Mutating a minibinder against a Lachnospiraceae acetyltransferase

Target acetyltransferase: MLKRRIRSVVVWLINHFLVGNYLWDLKRFLFNSVGISVGKNTKIVGPIKIGVCGDFKVGENCWIGENCCIYGNAEVIIGDNCDLAPNVCFATGTHKIGSHSRRAGKGYCEPIYIANGCWIGINTTFLAGITIGDGCIVGAESVVTKSFIQNQMVAGVPARIIRKLEDEGKTDEN

Starting binder: MSDDDDFLSDDDDEEDIKVLKKMIKPIEKALKSSDDGGEAEKLRAILAHLRFILEFLKRRARRQ

Predicted structure:
Amino acid sequence: MLKRRIRSVVVWLINHFLVGNYLWDLKRFLFNSVGISVGKNTKIVGPIKIGVCGDFKVGENCWIGENCCIYGNAEVIIGDNCDLAPNVCFATGTHKIGSHSRRAGKGYCEPIYIANGCWIGINTTFLAGITIGDGCIVGAESVVTKSFIQNQMVAGVPARIIRKLEDEGKTDEN
Amino acid sequence: MSDDDDFLSDDDDEEDIKVLKKMIKPIEKALKSSDDGGEAEKLRAILAHLRFILEFLKRRARRQ
């Protein structure tokens, strides 16, 4: 499909002209046409800030709020049935801790994974290499510095477990 | 991967032209069915940009 050069132009056009609670299917089609995978019934408000080499995949039936930002060159993958409030940031780039003369040492990127059914609060930041399990709630204004298993409510800077969430719709599965 | 391999390579022009044509069609359809003047103005602006890029690539593909 189109390479990064045309993707950047198309993303810029969407971000400049199509921001808002409308034309959901057209936005989804345009993103998919340039390799940004957007699942069925997912609604993207826009803008989406994504770099030339960044990668973003989101599953089905999600809400992606305003000003979703993907920094760095590793992928961000979001599962199905997720709700992201505005200004959620995925920082896939980081550095090894260097000497006192330059603390930002060797740079590298690691992917970020959000599983299914998650609710991510406004102004949340995810650091490189984070995986969030199914059915988590991340409180507003959180900085997520480590991974969490399924069914956790986490919040804070750095985010910590507030409590375990119960699955009220139990089946034969956990 | 080299940056020289990604920028303005003629080898990709025919595929880029094909994809741009496919992208333009749904936008033209949305414009025809739009009753909102603000929405229509935005769709026309997007079409103008995509058509400009499409014509640039078409001209480059013909020049050899």

All structures and binding changes here are computed predictions, not measurements.

The first step makes the mutations M23Q+K42R in the binder, whose M23 rests against the target's V10, L30 and S33, and whose K42 lies on the target's F17. Is predicted binding worse or better? Worse, so the starting design stays. The variant cannot be placed on the target with confidence. A polar glutamine may be a poor substitute for methionine among greasy side chains, though the two mutations are not tested apart.

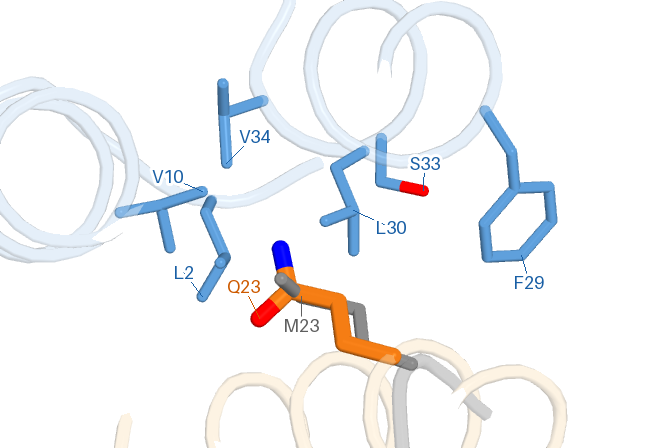
M23Q near target V10, L30 and S33, with the variant overlaid on the earlier pose, the old side chain gray, the new one orange and target residues blue. Dashes in these pictures mark polar contacts in a single prediction; only those that persist from model to model count as bonds in the text.

The binder's P26 sits against the target's F29, while its R60 has no consistent partner. Should P26F+R60W be considered a gain-of-binding variant? No, predicted binding is about neutral, and neither mutation is kept. The binding position is uncertain, so there is no sign that either new ring finds a useful place.

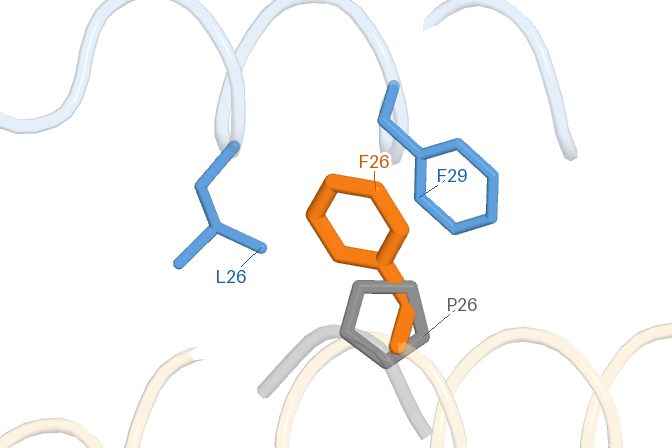
P26F beside target L26 and F29.

In the binder's first helix, V19 touches the target's L2 and P26 touches its F29. Would V19T+P26A hurt how this binder sticks? No, it is predicted to help a great deal, and this becomes the best design so far. T19 lies against the target's S33, and A26 keeps the contact with F29. Threonine plausibly suits a polar neighbor, and alanine favors a helix where proline disturbs it, but either mutation could be behind the gain.

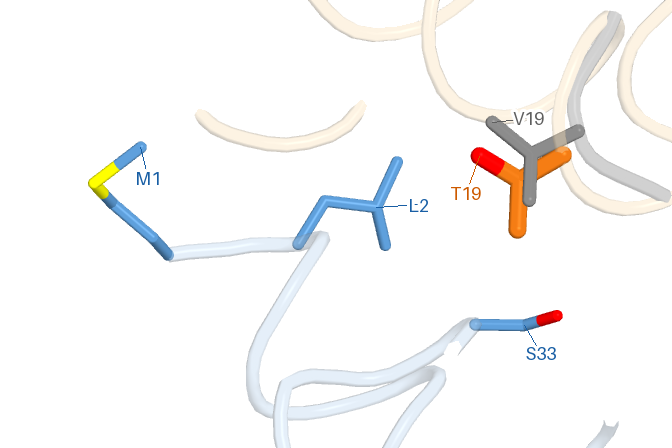
V19T with target M1, L2 and S33.

In the binder's second helix, A45 meets the target's F17, and I46 meets both F17 and L18. Does A45L+I46W weaken or strengthen predicted binding? It weakens it greatly and is dropped. No reliable pose emerges. Both replacements are hydrophobic but larger, so they may crowd a spot where the helix already lies close to the target.

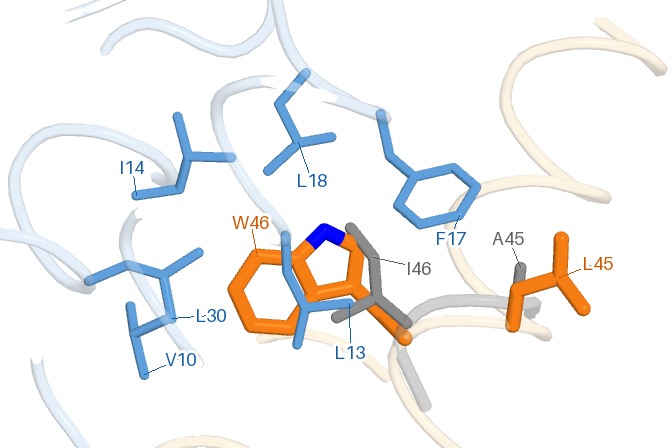
I46W and A45L near target L13, F17 and L18.

The binder's K22 only grazes the target's F29, and its K42 leans on the target's F17. Is K22M+K42W an upgrade or a downgrade? A large predicted downgrade, so it is set aside. The complex has no dependable arrangement. Tryptophan may fit beside F17 less easily than a flexible lysine, although losing two positive charges could also matter.

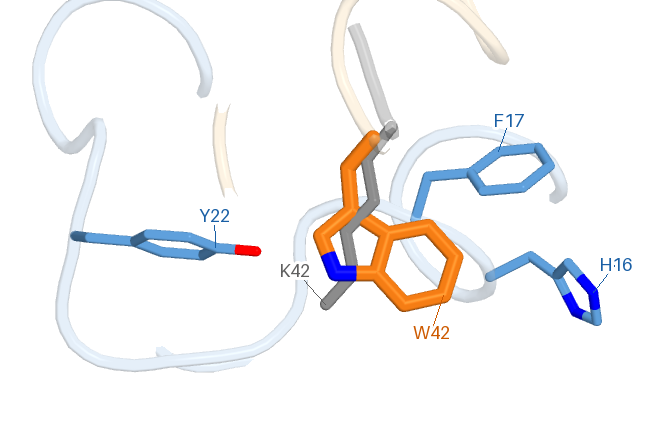
K42W beside target H16, F17 and Y22.

The binder's A30 brushes the target's L26, and its H49 sits against the target's L13 and F17. Is modelled binding worse or better with A30V+H49F? Worse, and the pair is not kept. V30 settles against L26, while F49 touches the target's W12 and L13 but leaves F17. The binder's E39 also loses its contact with the target's Y22. The added hydrophobic contacts apparently do not repay those given up around F17.

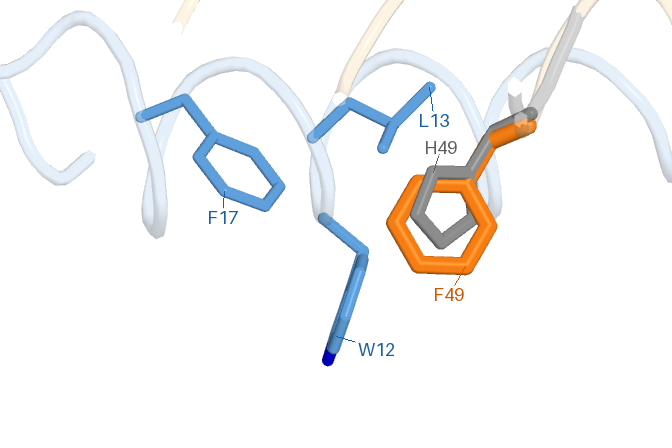
H49F with target W12, L13 and F17.

The binder's A26 faces the target's F29, and its K42 faces the target's F17. Should A26F+K42Y count as a gain-of-binding variant? No, it is predicted to lose much of its binding and is discarded. Its placement is uncertain, as with the earlier aromatic replacements at these positions. Setting a ring opposite a target phenylalanine looks attractive, but there may be no room for it.

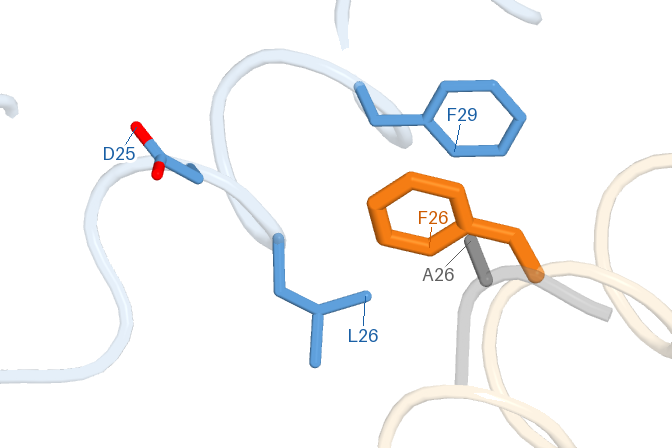
A26F near target D25, L26 and F29.

The binder's A45 lies on the target's F17, whereas its L57 makes no lasting contact. Would A45D+L57V hurt binding? Yes, it is predicted to hurt badly, and it goes no further. D45 still sits on F17, and V57 remains unengaged. The likelier culprit is aspartate, which is costly to shield from water against a nonpolar ring and is also a poor helix former.

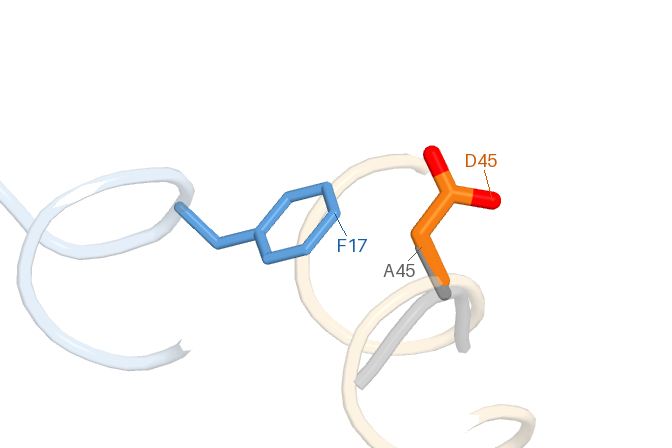
A45D against target F17.

The binder's E39 touches the target's Y22 and L23, and its L50 touches the target's L13. Does E39L+L50N weaken or strengthen computed binding? It weakens it sharply, so the best design so far stands. No trustworthy pose is found. Asparagine at 50 would replace a leucine-to-leucine contact with a shorter, polar group, a plausible cost, but E39L may contribute too.

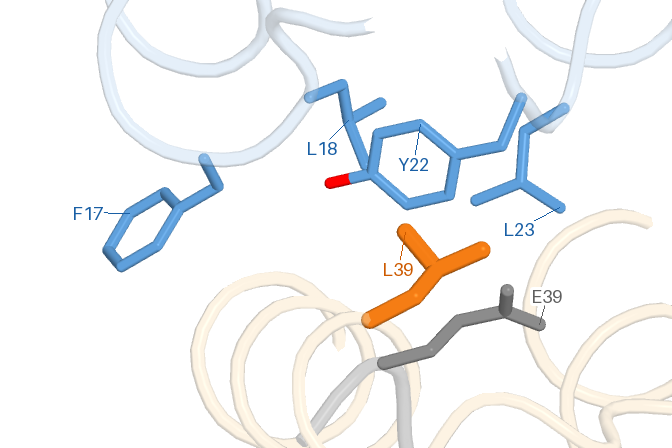
E39L near target Y22 and L23, with the variant overlaid on the earlier pose.

The binder's L57 has no regular partner on the target. Is L57G an upgrade or a downgrade? Neither; it is a predicted sideways move and is not adopted. G57 makes no steady contact either, though the binder's I27 picks up the target's L30 and its I53 picks up the target's V9. Since the side chain at 57 seems dispensable, the earlier loss with A45D+L57V probably came from A45D.

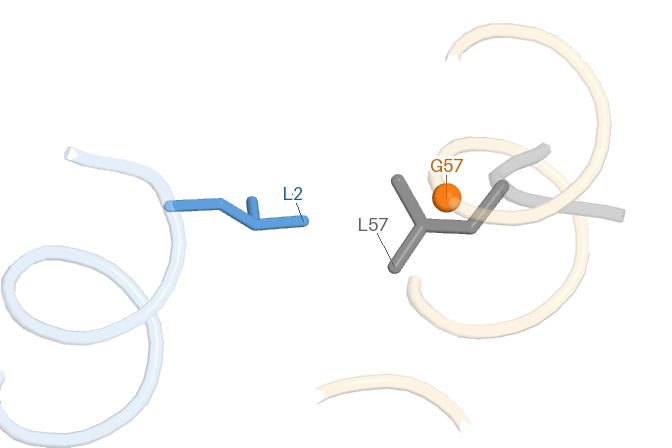
L57G with target L2.

The binder's D6 lies in a loop with no persistent target contact, and its H49 rests on the target's L13 and F17. Is binding expected to be worse or better with D6P+H49F? Worse, and both are left behind. P6 stays unengaged, while F49 touches the target's V9 and L13. Both variants carrying H49F lose ground and lose the contact between 49 and F17, which suggests that histidine fits better, though each carried a second mutation.

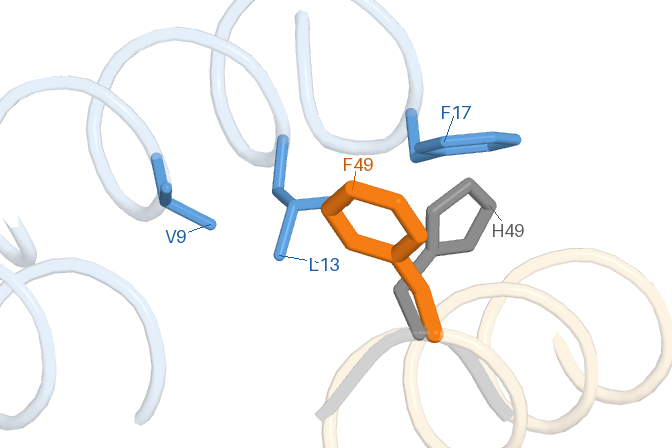
H49F with target V9, L13 and F17.

The binder's D16, in the first helix, lies against the target's L2 and I6. Should D16V be considered a gain-of-binding variant? No, it loses predicted binding, so aspartate stays. V16 touches the same residues, and the contacts do not explain the loss. Hydrophobic neighbors alone are evidently no guarantee that a hydrophobic replacement will help.

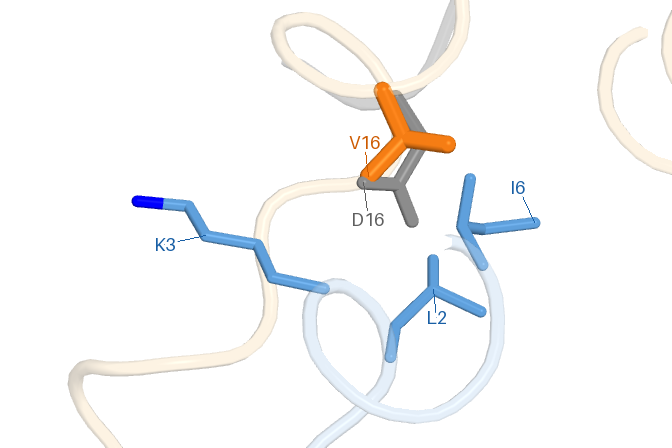
D16V beside target L2, K3 and I6.

The binder's D12 is a loop residue with no stable hold on the target. Would D12M hurt how the binder sticks? No, it should help, according to the prediction, and it joins the best design so far. M12 lies against the target's R4. Methionine's long, flexible side chain may be making use of the nonpolar stem of that arginine, and as the only mutation in this step it can take the credit.

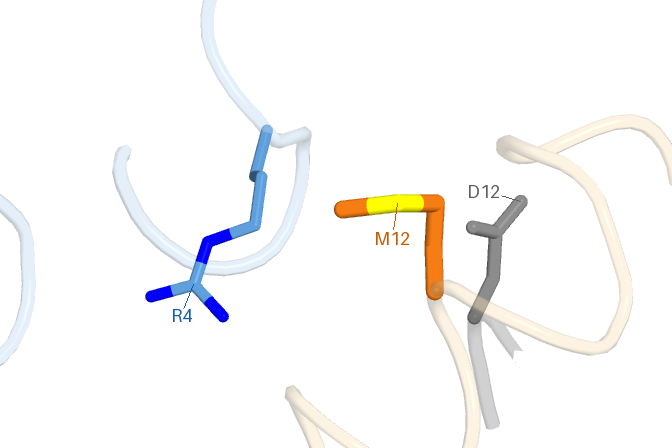
D12M beside target R4.

The binder's A26 sits on the target's F29, and its L43 lightly touches the target's L18, L23 and L26. Does A26D+L43M weaken or strengthen predicted binding? It weakens it severely and is rejected. The binder's position becomes uncertain. Methionine for leucine is the milder exchange, so suspicion falls on a charged aspartate pressed against F29, much like the one placed against F17 earlier.

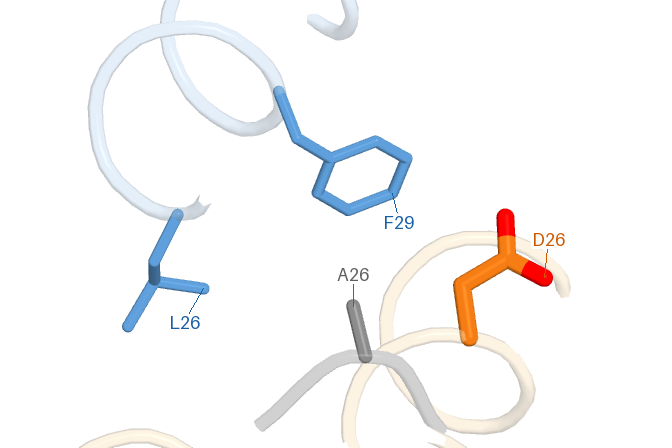
A26D near target L26 and F29.

The binder's D6 still lacks a steady partner, while its I46 nestles against the target's F17 and L18. Is D6W+I46Y an upgrade or a downgrade? A steep predicted downgrade, and it is not carried forward. There is no convincing pose. This echoes the variant with tryptophan at 46 and suggests that the site cannot take a large ring, although D6W cannot be ruled out.

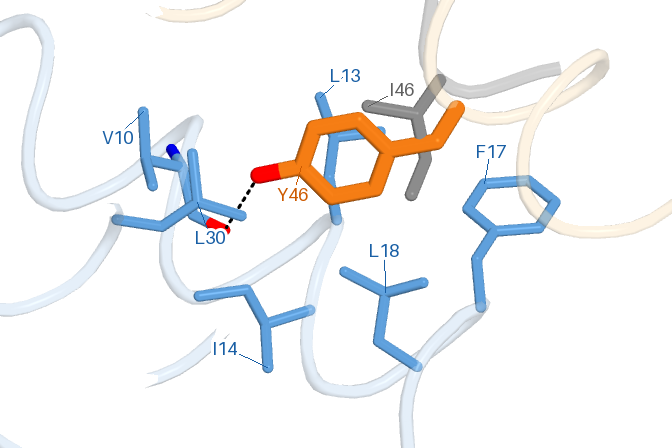
I46Y near target L13, F17 and L18.

The binder's F7, in the loop, just skims the target's R5. Is modelled binding worse or better with F7L? Neither; it is about unchanged, and phenylalanine stays. L7 has no steady contact, and the hydrogen bond from the binder's K42 to the target's Y22 disappears. Neither interaction appears to matter much here.

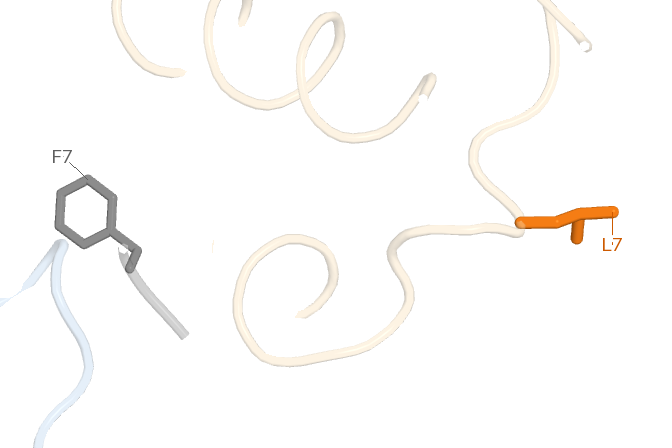
F7L, with the old binder overlaid on the new pose and no target residue near enough to draw.

The binder's K42 lies on the target's F17 and hydrogen-bonds to its Y22, while the binder's I46 touches F17 and L18. Should K42R+I46V be considered a gain-of-binding variant? Yes, it gains predicted binding and becomes the best design so far. R42 keeps the F17 contact without the hydrogen bond, and V46 still touches F17 and L18. Arginine may lie well along the ring, or the smaller valine may ease a tight fit; their shares are unknown. Finding R42 in an improved design also makes M23Q the likelier cause of the loss in the first step.

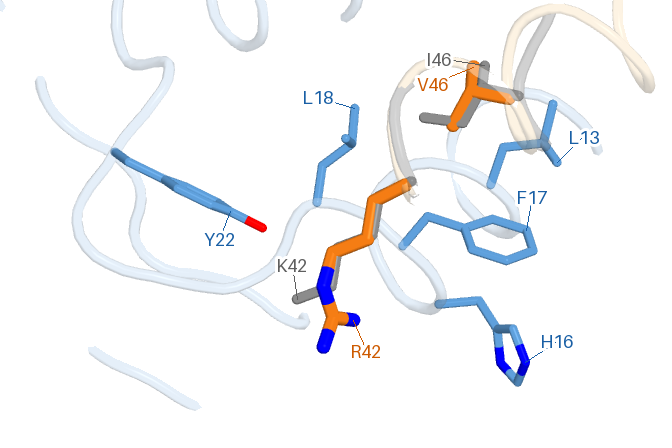
I46V and K42R with target F17, L18 and Y22.

The binder's E15 makes only glancing contact with the target's K3, and its V46 sits against the target's F17 and L18. Would E15Q+V46D hurt binding? Yes, it is predicted to hurt heavily, so V46 and E15 remain. No pose can be assigned with confidence. Aspartate is close to valine in size, so the likely trouble is a charge in a hydrophobic site, with E15Q a less probable cause.

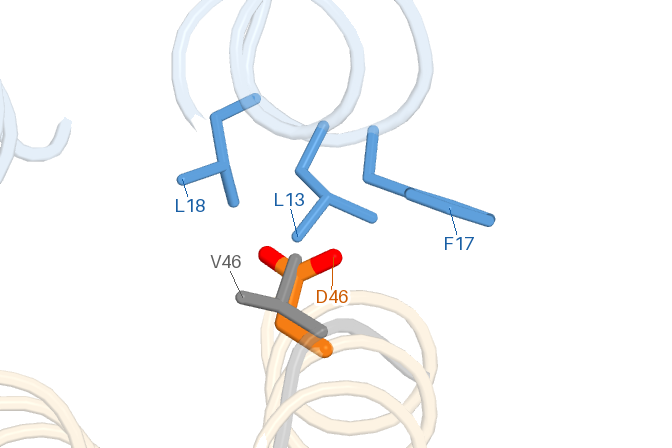
V46D near target L13, F17 and L18, with the variant overlaid on the earlier pose.

The binder's L8 is a loop residue without a consistent contact, and its E39 rests on the target's Y22 and L23. Does L8Y+E39Q weaken or strengthen predicted binding? Neither; it holds about steady, and the pair is not kept. Y8 finds no partner, and Q39 touches L23 but not Y22. Elsewhere, the binder's E15 comes against the target's R4 and forms a salt bridge. The charge at 39 may be unnecessary, or the new pairing may offset its loss.

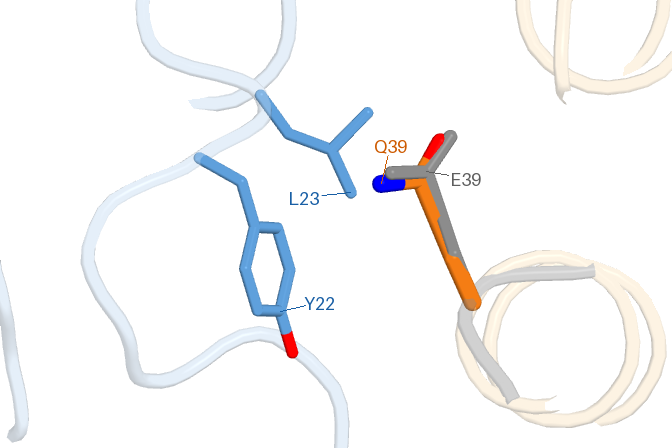
E39Q beside target Y22 and L23.

The best design overall carries D12M+V19T+P26A+K42R+I46V. It is predicted to bind far better than the starting binder, with a confidently modelled interface.

Final binder: MSDDDDFLSDDMDEEDIKTLKKMIKAIEKALKSSDDGGEAERLRAVLAHLRFILEFLKRRARRQ

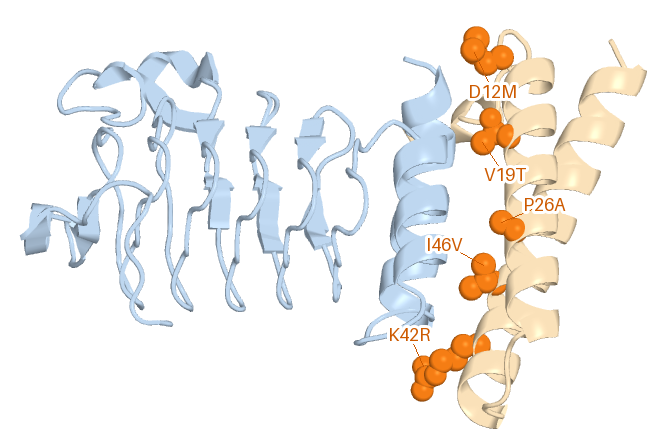
The final complex, with the target pale blue, the binder pale orange and side chains that differ from the start as orange spheres.

The predictions favor a binder that covers this target's largely hydrophobic, helical surface with two helices and modestly sized side chains. On the binder's first helix, D16 and L20 meet the target's I6, T19 meets S33, M23 spans V10, L30 and S33, A26 meets F29, and I27 meets L26. The favored choices are threonine at 19 together with alanine at 26, methionine at 23, and aspartate over valine at 16.

The second helix gathers around the target's F17, which is touched by the binder's R42, A45, V46 and H49. Here the predictions favor a long, positively charged side chain at 42, alanine at 45, a small branched hydrophobic residue at 46, which also reaches the target's L18, and histidine at 49. The binder's H49 and L50 cover the target's L13, while its E39 and L43 cover the target's L23. In the binder's loop, D6 makes a backbone hydrogen bond to the target's R5, and F7 touches R5 and V9. Methionine at 12 improves predicted binding, although its contact with the target's R4 is not among the final design's steady ones. Positions 7 and 57 tolerate the single mutations tried.

The predictions argue against large aromatic rings at binder positions 26, 42 and 46, phenylalanine at 49, extra bulk at 45, aspartate at 26, 45 or 46, and polar replacements at 23 or 50. Most of these warnings come from paired mutations, so the overall pattern is firmer than any one of them: keep the hydrophobic contacts close-fitting, without crowding them or burying an acid against them.